# Minibinder designs against a Pseudomonadota dehydratase

Target, a dehydratase from Pseudomonadota (possibly a single domain): MAEAIQIIRTLTQEDFDRFAAISGDDNPIHVDPAFASRARFGTTVAHGMFLYSILEGLAEQIMGDAGIAQTALMFPAPARLGDEIAFAGREENPDLLELTARRTSDGETVCKLTLVLDKRS

Starting binder: SVIVDKVIRKFEEVLEKYKDDRELLVKKAADFMFWNVAKLVRKGLDEDAKELIKRGRELAKEYGVTLPPF

Here is the predicted structure of the unmutated complex.
């Protein structure tokens, strides 16, 4: 039986500013709304690794102490300031965990994390 | 910190294991660092996460690896 969990969060500038301070990536597209408003995405956007960190938390809830044999990580579309994002994870089969972050307004995937689990470790 | 020390020791083991396969080395190094930094961020251990990023980049550089941005 597939195990599934979901959380929903609205992205804030405070989220982006905190992650910029942690990561050292203070590119103005993440932390300067005036600059970002004139740049290609029109607003500040989340660091990919911020989205990944939320999916990592869901992954650990599902997989427990299982080892990871392979990781695939994709950022198909930007996640903008103020977007409401549904973070979801489920076990596709005993060896495969799929996690996604999707914008609720249009269903666009902003982050996808696929984990191949090492059940024998 | 003790937490970061432990993670860095494991990172070195990963780097040594894959050091002779450049493509796999780069991928495994990035995968390891992303996962472990993400865990510290999730746990609210911001100063440990900053330390891990810094020390992980320094160690990866010793193996000729530039980690992607976090």

All structures here are computer models of target and binder together, and every binding outcome is a prediction drawn from them.

## Alanine 38 to leucine, lysine 39 to tyrosine

On the binder's second helix, Ala38 rests against the target's Tyr52, Ser53 and Glu56, while Lys39 forms a salt bridge with its Glu60. The pair of mutations is predicted to destabilize the complex severely, and no reliable binding mode emerges. Leucine may be too large for alanine's space, and tyrosine cannot preserve the charge pair. The starting binder remains the parent sequence.

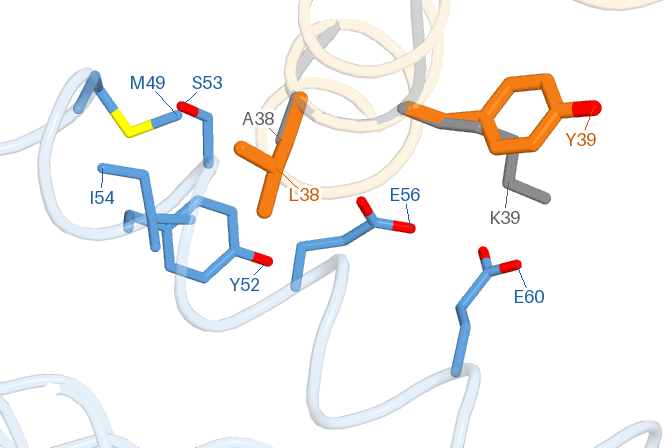
Alanine 38 to leucine and lysine 39 to tyrosine, overlaid on the parent's pose near target Tyr52, Ser53, Glu56 and Glu60, with old side chains gray, new ones orange and target residues blue. These views use one predicted model apiece and draw its polar contacts as dashes; the text follows the consensus of the predictions, so the two can differ.

## Phenylalanine 34 to glutamine, arginine 42 to glutamate

On the same helix, Phe34 contacts the target's Met49, Tyr52 and Leu73. Arg42 lies against the target's Gly57 and pairs with its Glu56 and Glu60. This design is predicted to bind more tightly and becomes the parent sequence.

Gln34 keeps Met49 and Tyr52, Glu42 keeps only Gly57, and the binder's Val41 now reaches the target's Ser53. The helix may seat better, but the contacts do not readily explain a gain that comes with lost salt bridges.

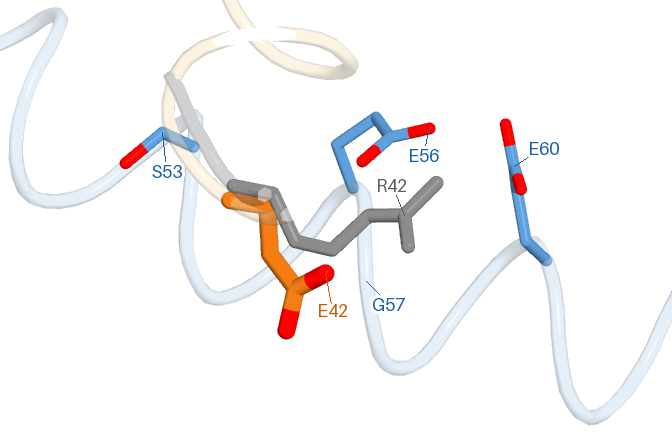
Arginine 42 to glutamate beside target Ser53, Glu56, Gly57 and Glu60.

## Glutamine 34 to leucine, tryptophan 35 to tyrosine, valine 41 to isoleucine, phenylalanine 70 to tryptophan

Gln34 touches the target's Met49 and Tyr52, and Trp35 spreads across its Glu56, Ala59, Glu60, Met63, Ile68 and Leu115. Val41 meets the target's Phe19, Ile22 and Ser53 and makes a backbone hydrogen bond to its Arg18. The terminal Phe70 only grazes the surface around target Met49.

Far weaker binding is predicted, with no dependable placement of the binder. Tyrosine may underfill tryptophan's largely hydrophobic site, though any of the mutations could contribute.

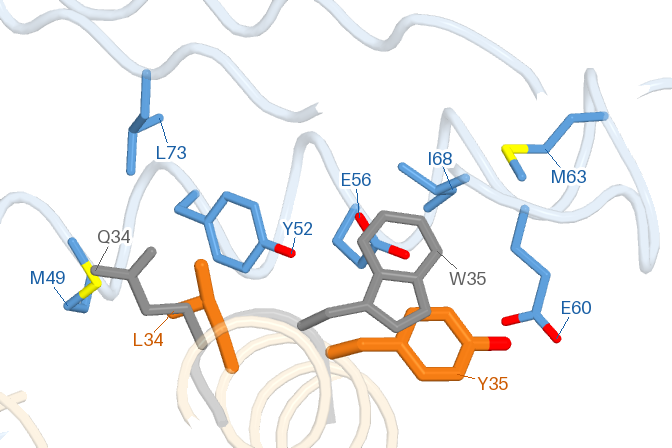
Tryptophan 35 to tyrosine and glutamine 34 to leucine near target Met49, Tyr52, Met63 and Ile68.

## Glycine 44 to glutamine, proline 69 to serine

Both are binder loop residues: Gly44 brushes the target's Arg18, and Pro69 its Asp25 and Met49. Together the mutations are predicted to stabilize the complex, and both carry forward. Gln44 still only brushes Arg18, and Ser69 has no lasting target contact, so the contacts leave the gain unexplained.

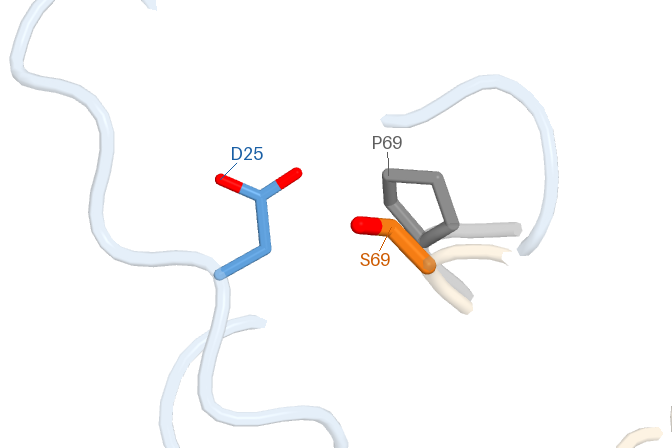
Proline 69 to serine near target Asp25.

## Lysine 39 to arginine, valine 41 to isoleucine, glutamate 42 to lysine, phenylalanine 70 to tyrosine

Lys39 lies along the target's Glu56 and pairs with its Glu60. Val41 sits by target Arg18, Phe19, Ile22 and Ser53, and Glu42 by Ser53, Gly57 and the like-charged Glu56. Phe70 remains peripheral. The design is predicted to bind much more weakly.

Arg39 keeps the salt bridge but leaves Glu56, Ile41 and Lys42 both lose Ser53, and Tyr70 settles on target Met49. Larger side chains may lift the helix away, outweighing any relief of charge repulsion.

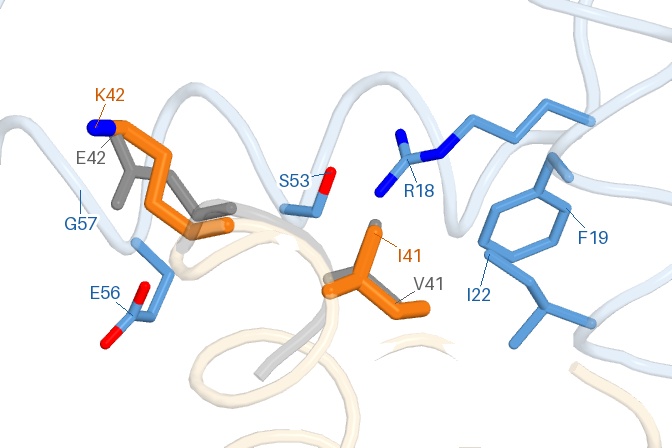
Valine 41 to isoleucine and glutamate 42 to lysine near target Arg18, Ile22, Ser53 and Glu56.

## Glutamine 34 to asparagine, alanine 38 to aspartate

Gln34 leans on the target's Met49 and Tyr52, and Ala38 on its Tyr52, Ser53 and Glu56. These mutations are predicted to destabilize the complex greatly, leaving its geometry uncertain. Aspartate would press a negative charge against Glu56, and asparagine may be too short. As with leucine earlier, position 38 may simply lack room.

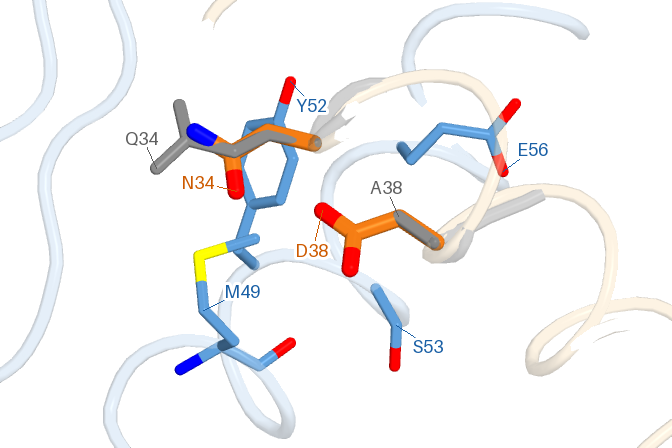
Alanine 38 to aspartate and glutamine 34 to asparagine, overlaid on the parent's pose near target Met49, Tyr52, Ser53 and Glu56.

## Aspartate 46 to serine, alanine 49 to phenylalanine

On the binder's third helix, Asp46 forms a salt bridge with the target's Arg18 and contacts its Ile22, which Ala49 just reaches. The prediction is for much weaker binding, without a trustworthy arrangement of the chains. Serine gives up the charge pair, and phenylalanine may crowd Ile22 or the binder's own helices.

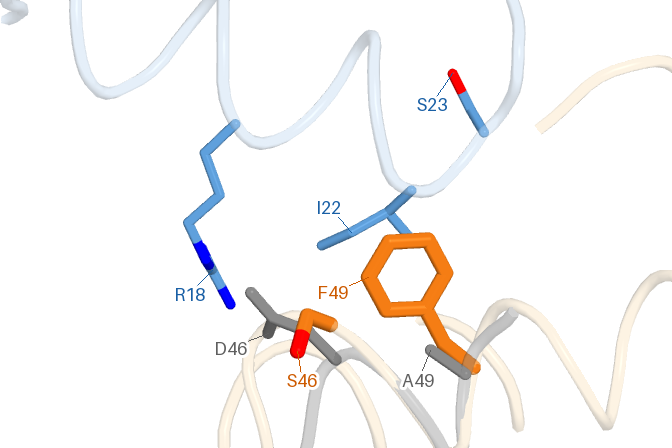
Aspartate 46 to serine and alanine 49 to phenylalanine, overlaid on the parent's pose near target Arg18, Ile22 and Ser23.

## Valine 41 to isoleucine, lysine 50 to asparagine

Val41 hydrogen-bonds through its backbone to the target's Arg18 and contacts its Phe19, Ile22 and Ser53. Lys50, on the third helix, also lies against Ile22. A large destabilization of the complex is predicted.

Ile41 retains the packing but loses the hydrogen bond. Asn50 bonds to Ile22's backbone and the binder's Trp35 gains target Tyr52, but the binder's Ile53 slips off Ile22. The new contacts apparently fail to make up for a disturbed fit around Arg18 and Ile22.

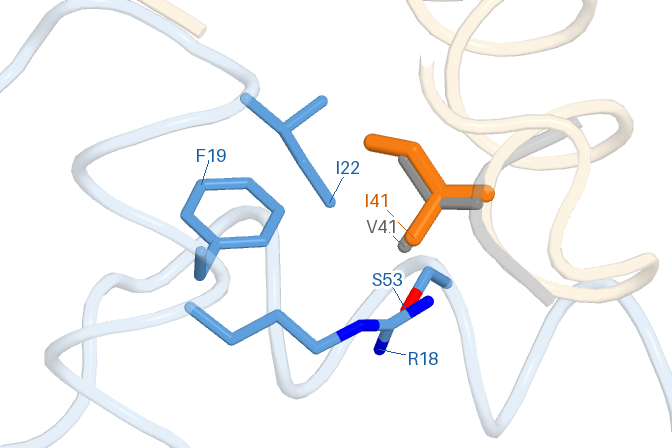
Valine 41 to isoleucine among target Arg18, Phe19, Ile22 and Ser53.

## Lysine 6 to glutamate, valine 7 to isoleucine, glutamine 44 to tyrosine, lysine 61 to glutamate

Lys6 and Val7 on the binder's first helix, and Lys61 on its third, have no persistent target contact. Gln44 skims the target's Arg18. This design is predicted to bind more tightly and is the new parent sequence.

Tyr44 now lies against Arg18, plausibly because an aromatic ring suits arginine's flat, charged end. The other mutations stay off the interface, but could contribute through folding or overall charge.

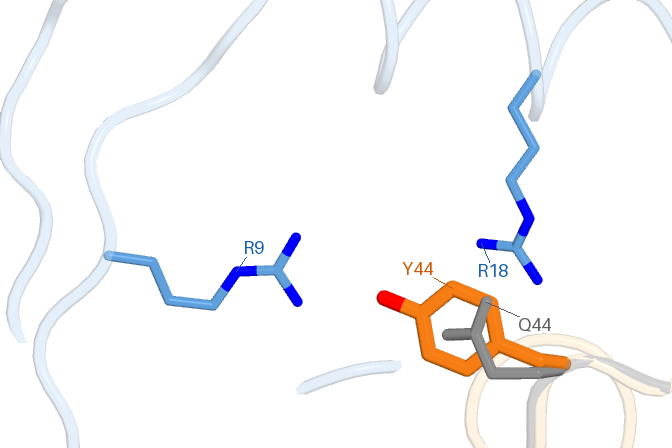
Glutamine 44 to tyrosine beside target Arg9 and Arg18.

## Aspartate 31 to glutamate, lysine 43 to alanine, isoleucine 53 to leucine, phenylalanine 70 to tyrosine

Ile53 rests on the target's Ile22. The others make glancing contacts with the target: Asp31 with Thr71, Lys43 with Glu60, and Phe70 with Phe19, Ser23, Asp25 and Met49. The mutations are predicted to destabilize the complex sharply.

Glu31 engages Thr71 and Tyr70 engages Phe19, Ser23 and Met49, but Ala43 loses contact and Leu53 only grazes Ile22 and Ser23. Added contact at the edges may be worth less than a close fit on Ile22.

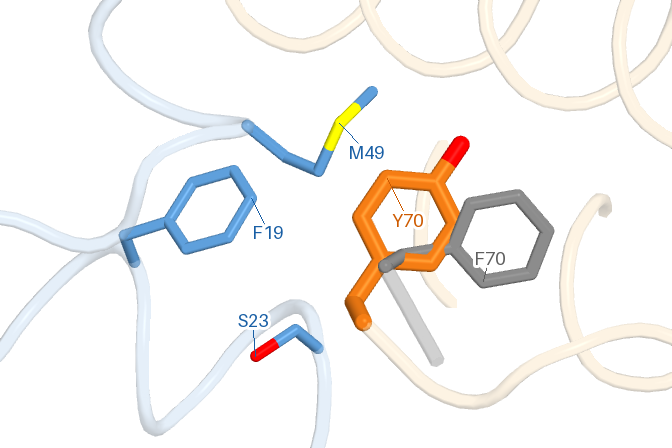
Phenylalanine 70 to tyrosine near target Phe19, Ser23 and Met49.

## Lysine 50 to arginine, isoleucine 53 to threonine

Both binder residues cover the target's Ile22. Predicted binding is far weaker, and the binder's position is unresolved. Arginine preserves the charge but changes the shape, while smaller, polar threonine probably shields this hydrophobic side chain poorly.

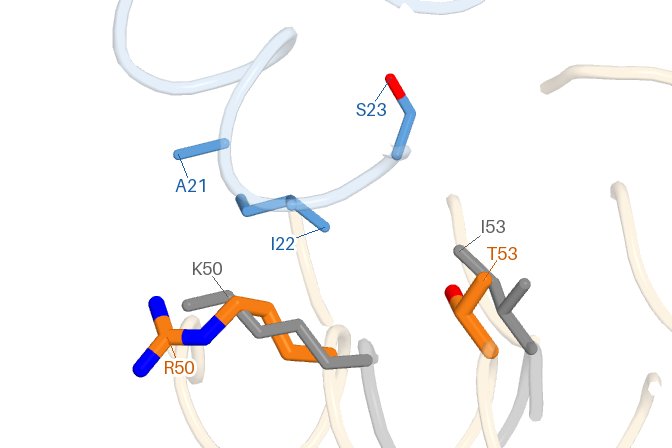
Lysine 50 to arginine and isoleucine 53 to threonine near target Ala21, Ile22 and Ser23.

## Lysine 28 to leucine, lysine 39 to serine, tyrosine 44 to glutamine, lysine 50 to glycine

Lys28, on the second helix, hydrogen-bonds to the backbone of the target's Ala69. Lys39 pairs with target Glu60, Tyr44 covers Arg18, and Lys50 covers Ile22. The design is predicted to bind much more weakly, with no credible docked structure.

Gln44 was tolerated earlier, so the lysine mutations are likelier causes. They remove a hydrogen-bond donor and a salt bridge, and put flexible glycine within a helix.

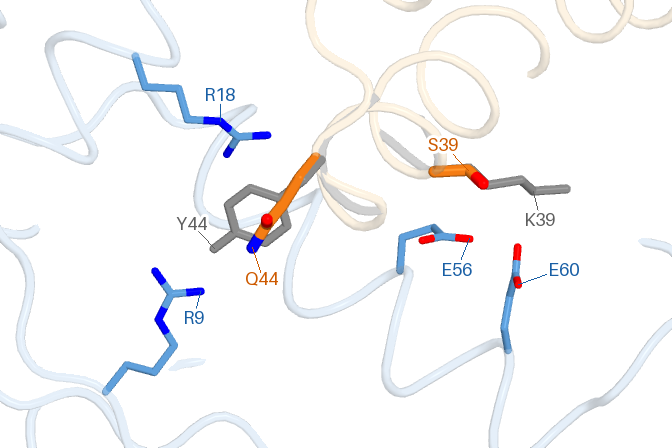
Lysine 39 to serine and tyrosine 44 to glutamine, overlaid on the parent's pose near target Arg18, Glu56 and Glu60.

## Tyrosine 44 to leucine, alanine 49 to leucine

Tyr44 lies on the target's Arg18, and Ala49 sits at the edge of its Ile22. The complex is predicted to be strongly destabilized, and its shape is poorly defined. Position 44 has accommodated both glycine and glutamine, so bulk at 49 is the stronger suspect, echoing the phenylalanine design.

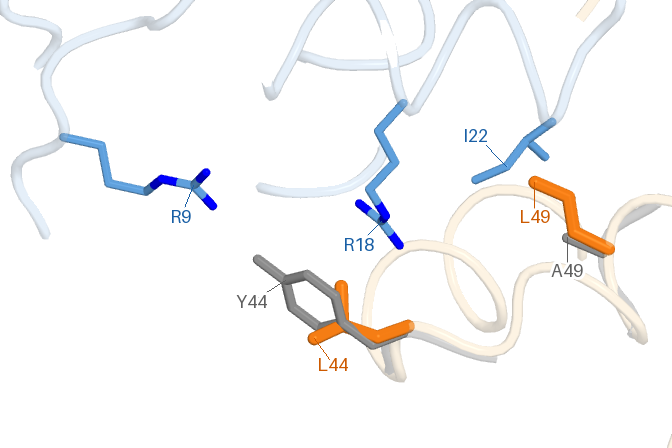
Tyrosine 44 to leucine and alanine 49 to leucine, overlaid on the parent's pose near target Arg9, Arg18 and Ile22.

## Glutamine 34 to methionine, glutamate 42 to leucine, aspartate 46 to valine, lysine 50 to valine

Gln34 touches the target's Met49, and Glu42 its Ser53 and Gly57. Asp46 pairs with target Arg18 and joins Lys50 on Ile22. Much weaker binding is predicted, and no convincing complex forms. These hydrophobic replacements remove the Arg18 salt bridge, and the valines, branched close to the backbone, may strain the third helix.

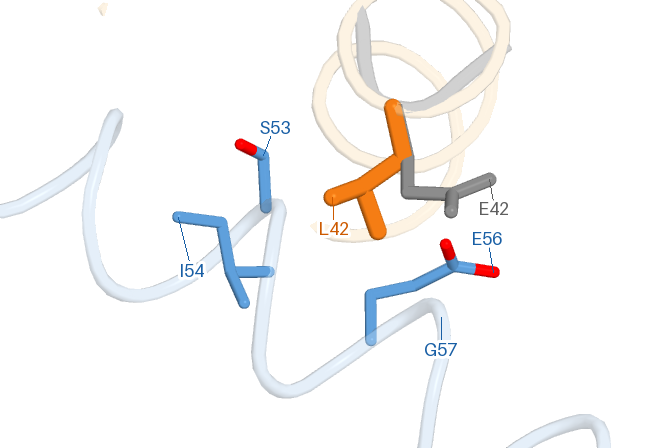
Glutamate 42 to leucine, overlaid on the parent's pose near target Ser53, Glu56 and Gly57.

## Lysine 28 to phenylalanine, aspartate 31 to threonine

Lys28 hydrogen-bonds to the backbone of the target's Ala69, and Asp31 lightly touches its Thr71. This pair is predicted to destabilize the complex substantially. Phe28 merely brushes Ala69, while Thr31 stays as marginal as aspartate. The lost hydrogen bond to the target's strand is the likely reason.

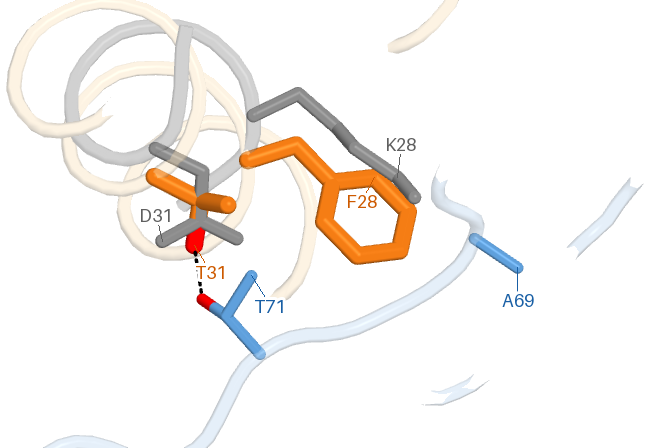
Lysine 28 to phenylalanine and aspartate 31 to threonine beside target Ala69 and Thr71.

## Glutamine 34 to phenylalanine, tyrosine 44 to glycine

Gln34 contacts the target's Met49, and Tyr44 its Arg18. Restoring both starting residues gives a design predicted to bind more weakly. Phe34 adds contact with target Tyr52, but Gly44 scarcely reaches Arg18. Losing the ring on Arg18 may cost more than the ring at 34 returns, though the effects are not separated.

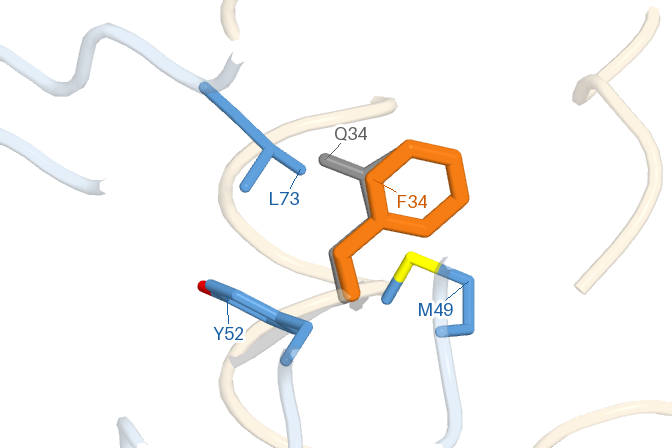
Glutamine 34 to phenylalanine near target Met49, Tyr52 and Leu73.

## What the predictions favor

The best design carries Glu6, Ile7, Gln34, Glu42, Tyr44, Glu61 and Ser69. Its interface is confidently modeled, and it is predicted to bind far more tightly than the starting binder.

Final binder: SVIVDEIIRKFEEVLEKYKDDRELLVKKAADFMQWNVAKLVEKYLDEDAKELIKRGRELAEEYGVTLPSF

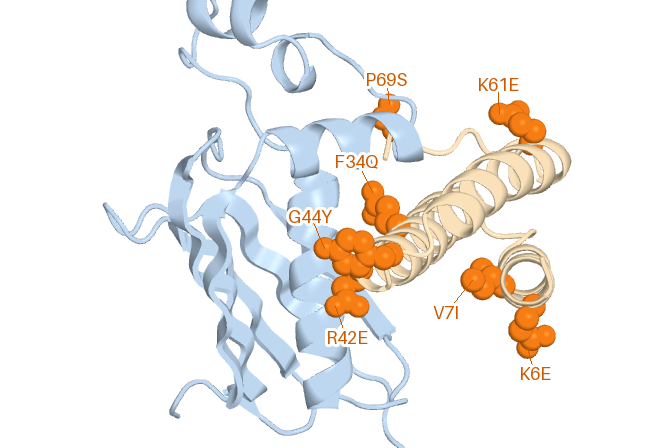
The final complex, with the target pale blue, the binder pale orange and side chains that differ from the start as orange spheres.

Because mutations always come in groups, each positional preference is an inference. Along the binder's second helix, the predictions favor hydrogen-bond donors, Lys27 and Lys28, facing the backbone of target Thr71 and Ala69. They favor the broad ring of Trp35 against target Met63, Ile68 and Leu115, a small Ala38 against Tyr52 and Ser53, and a positive Lys39 beside Glu60. Polar Gln34 and Glu42 serve well together, despite the target's nearby Glu56.

The target's Arg18 is best met by the binder's Val41 backbone, aromatic Tyr44 and acidic Asp46. Its Ile22 calls for close nonpolar contact from binder Val41, Ile53 and the stem of Lys50.

The predictions argue against enlarging binder positions 38, 41 or 49, removing the salt bridges at 39 and 46, or replacing Lys28, Lys50, Ile53 or Phe70. Even conservative swaps recur among the designs predicted to bind far more weakly, so exact shape appears to matter more than added hydrophobic surface.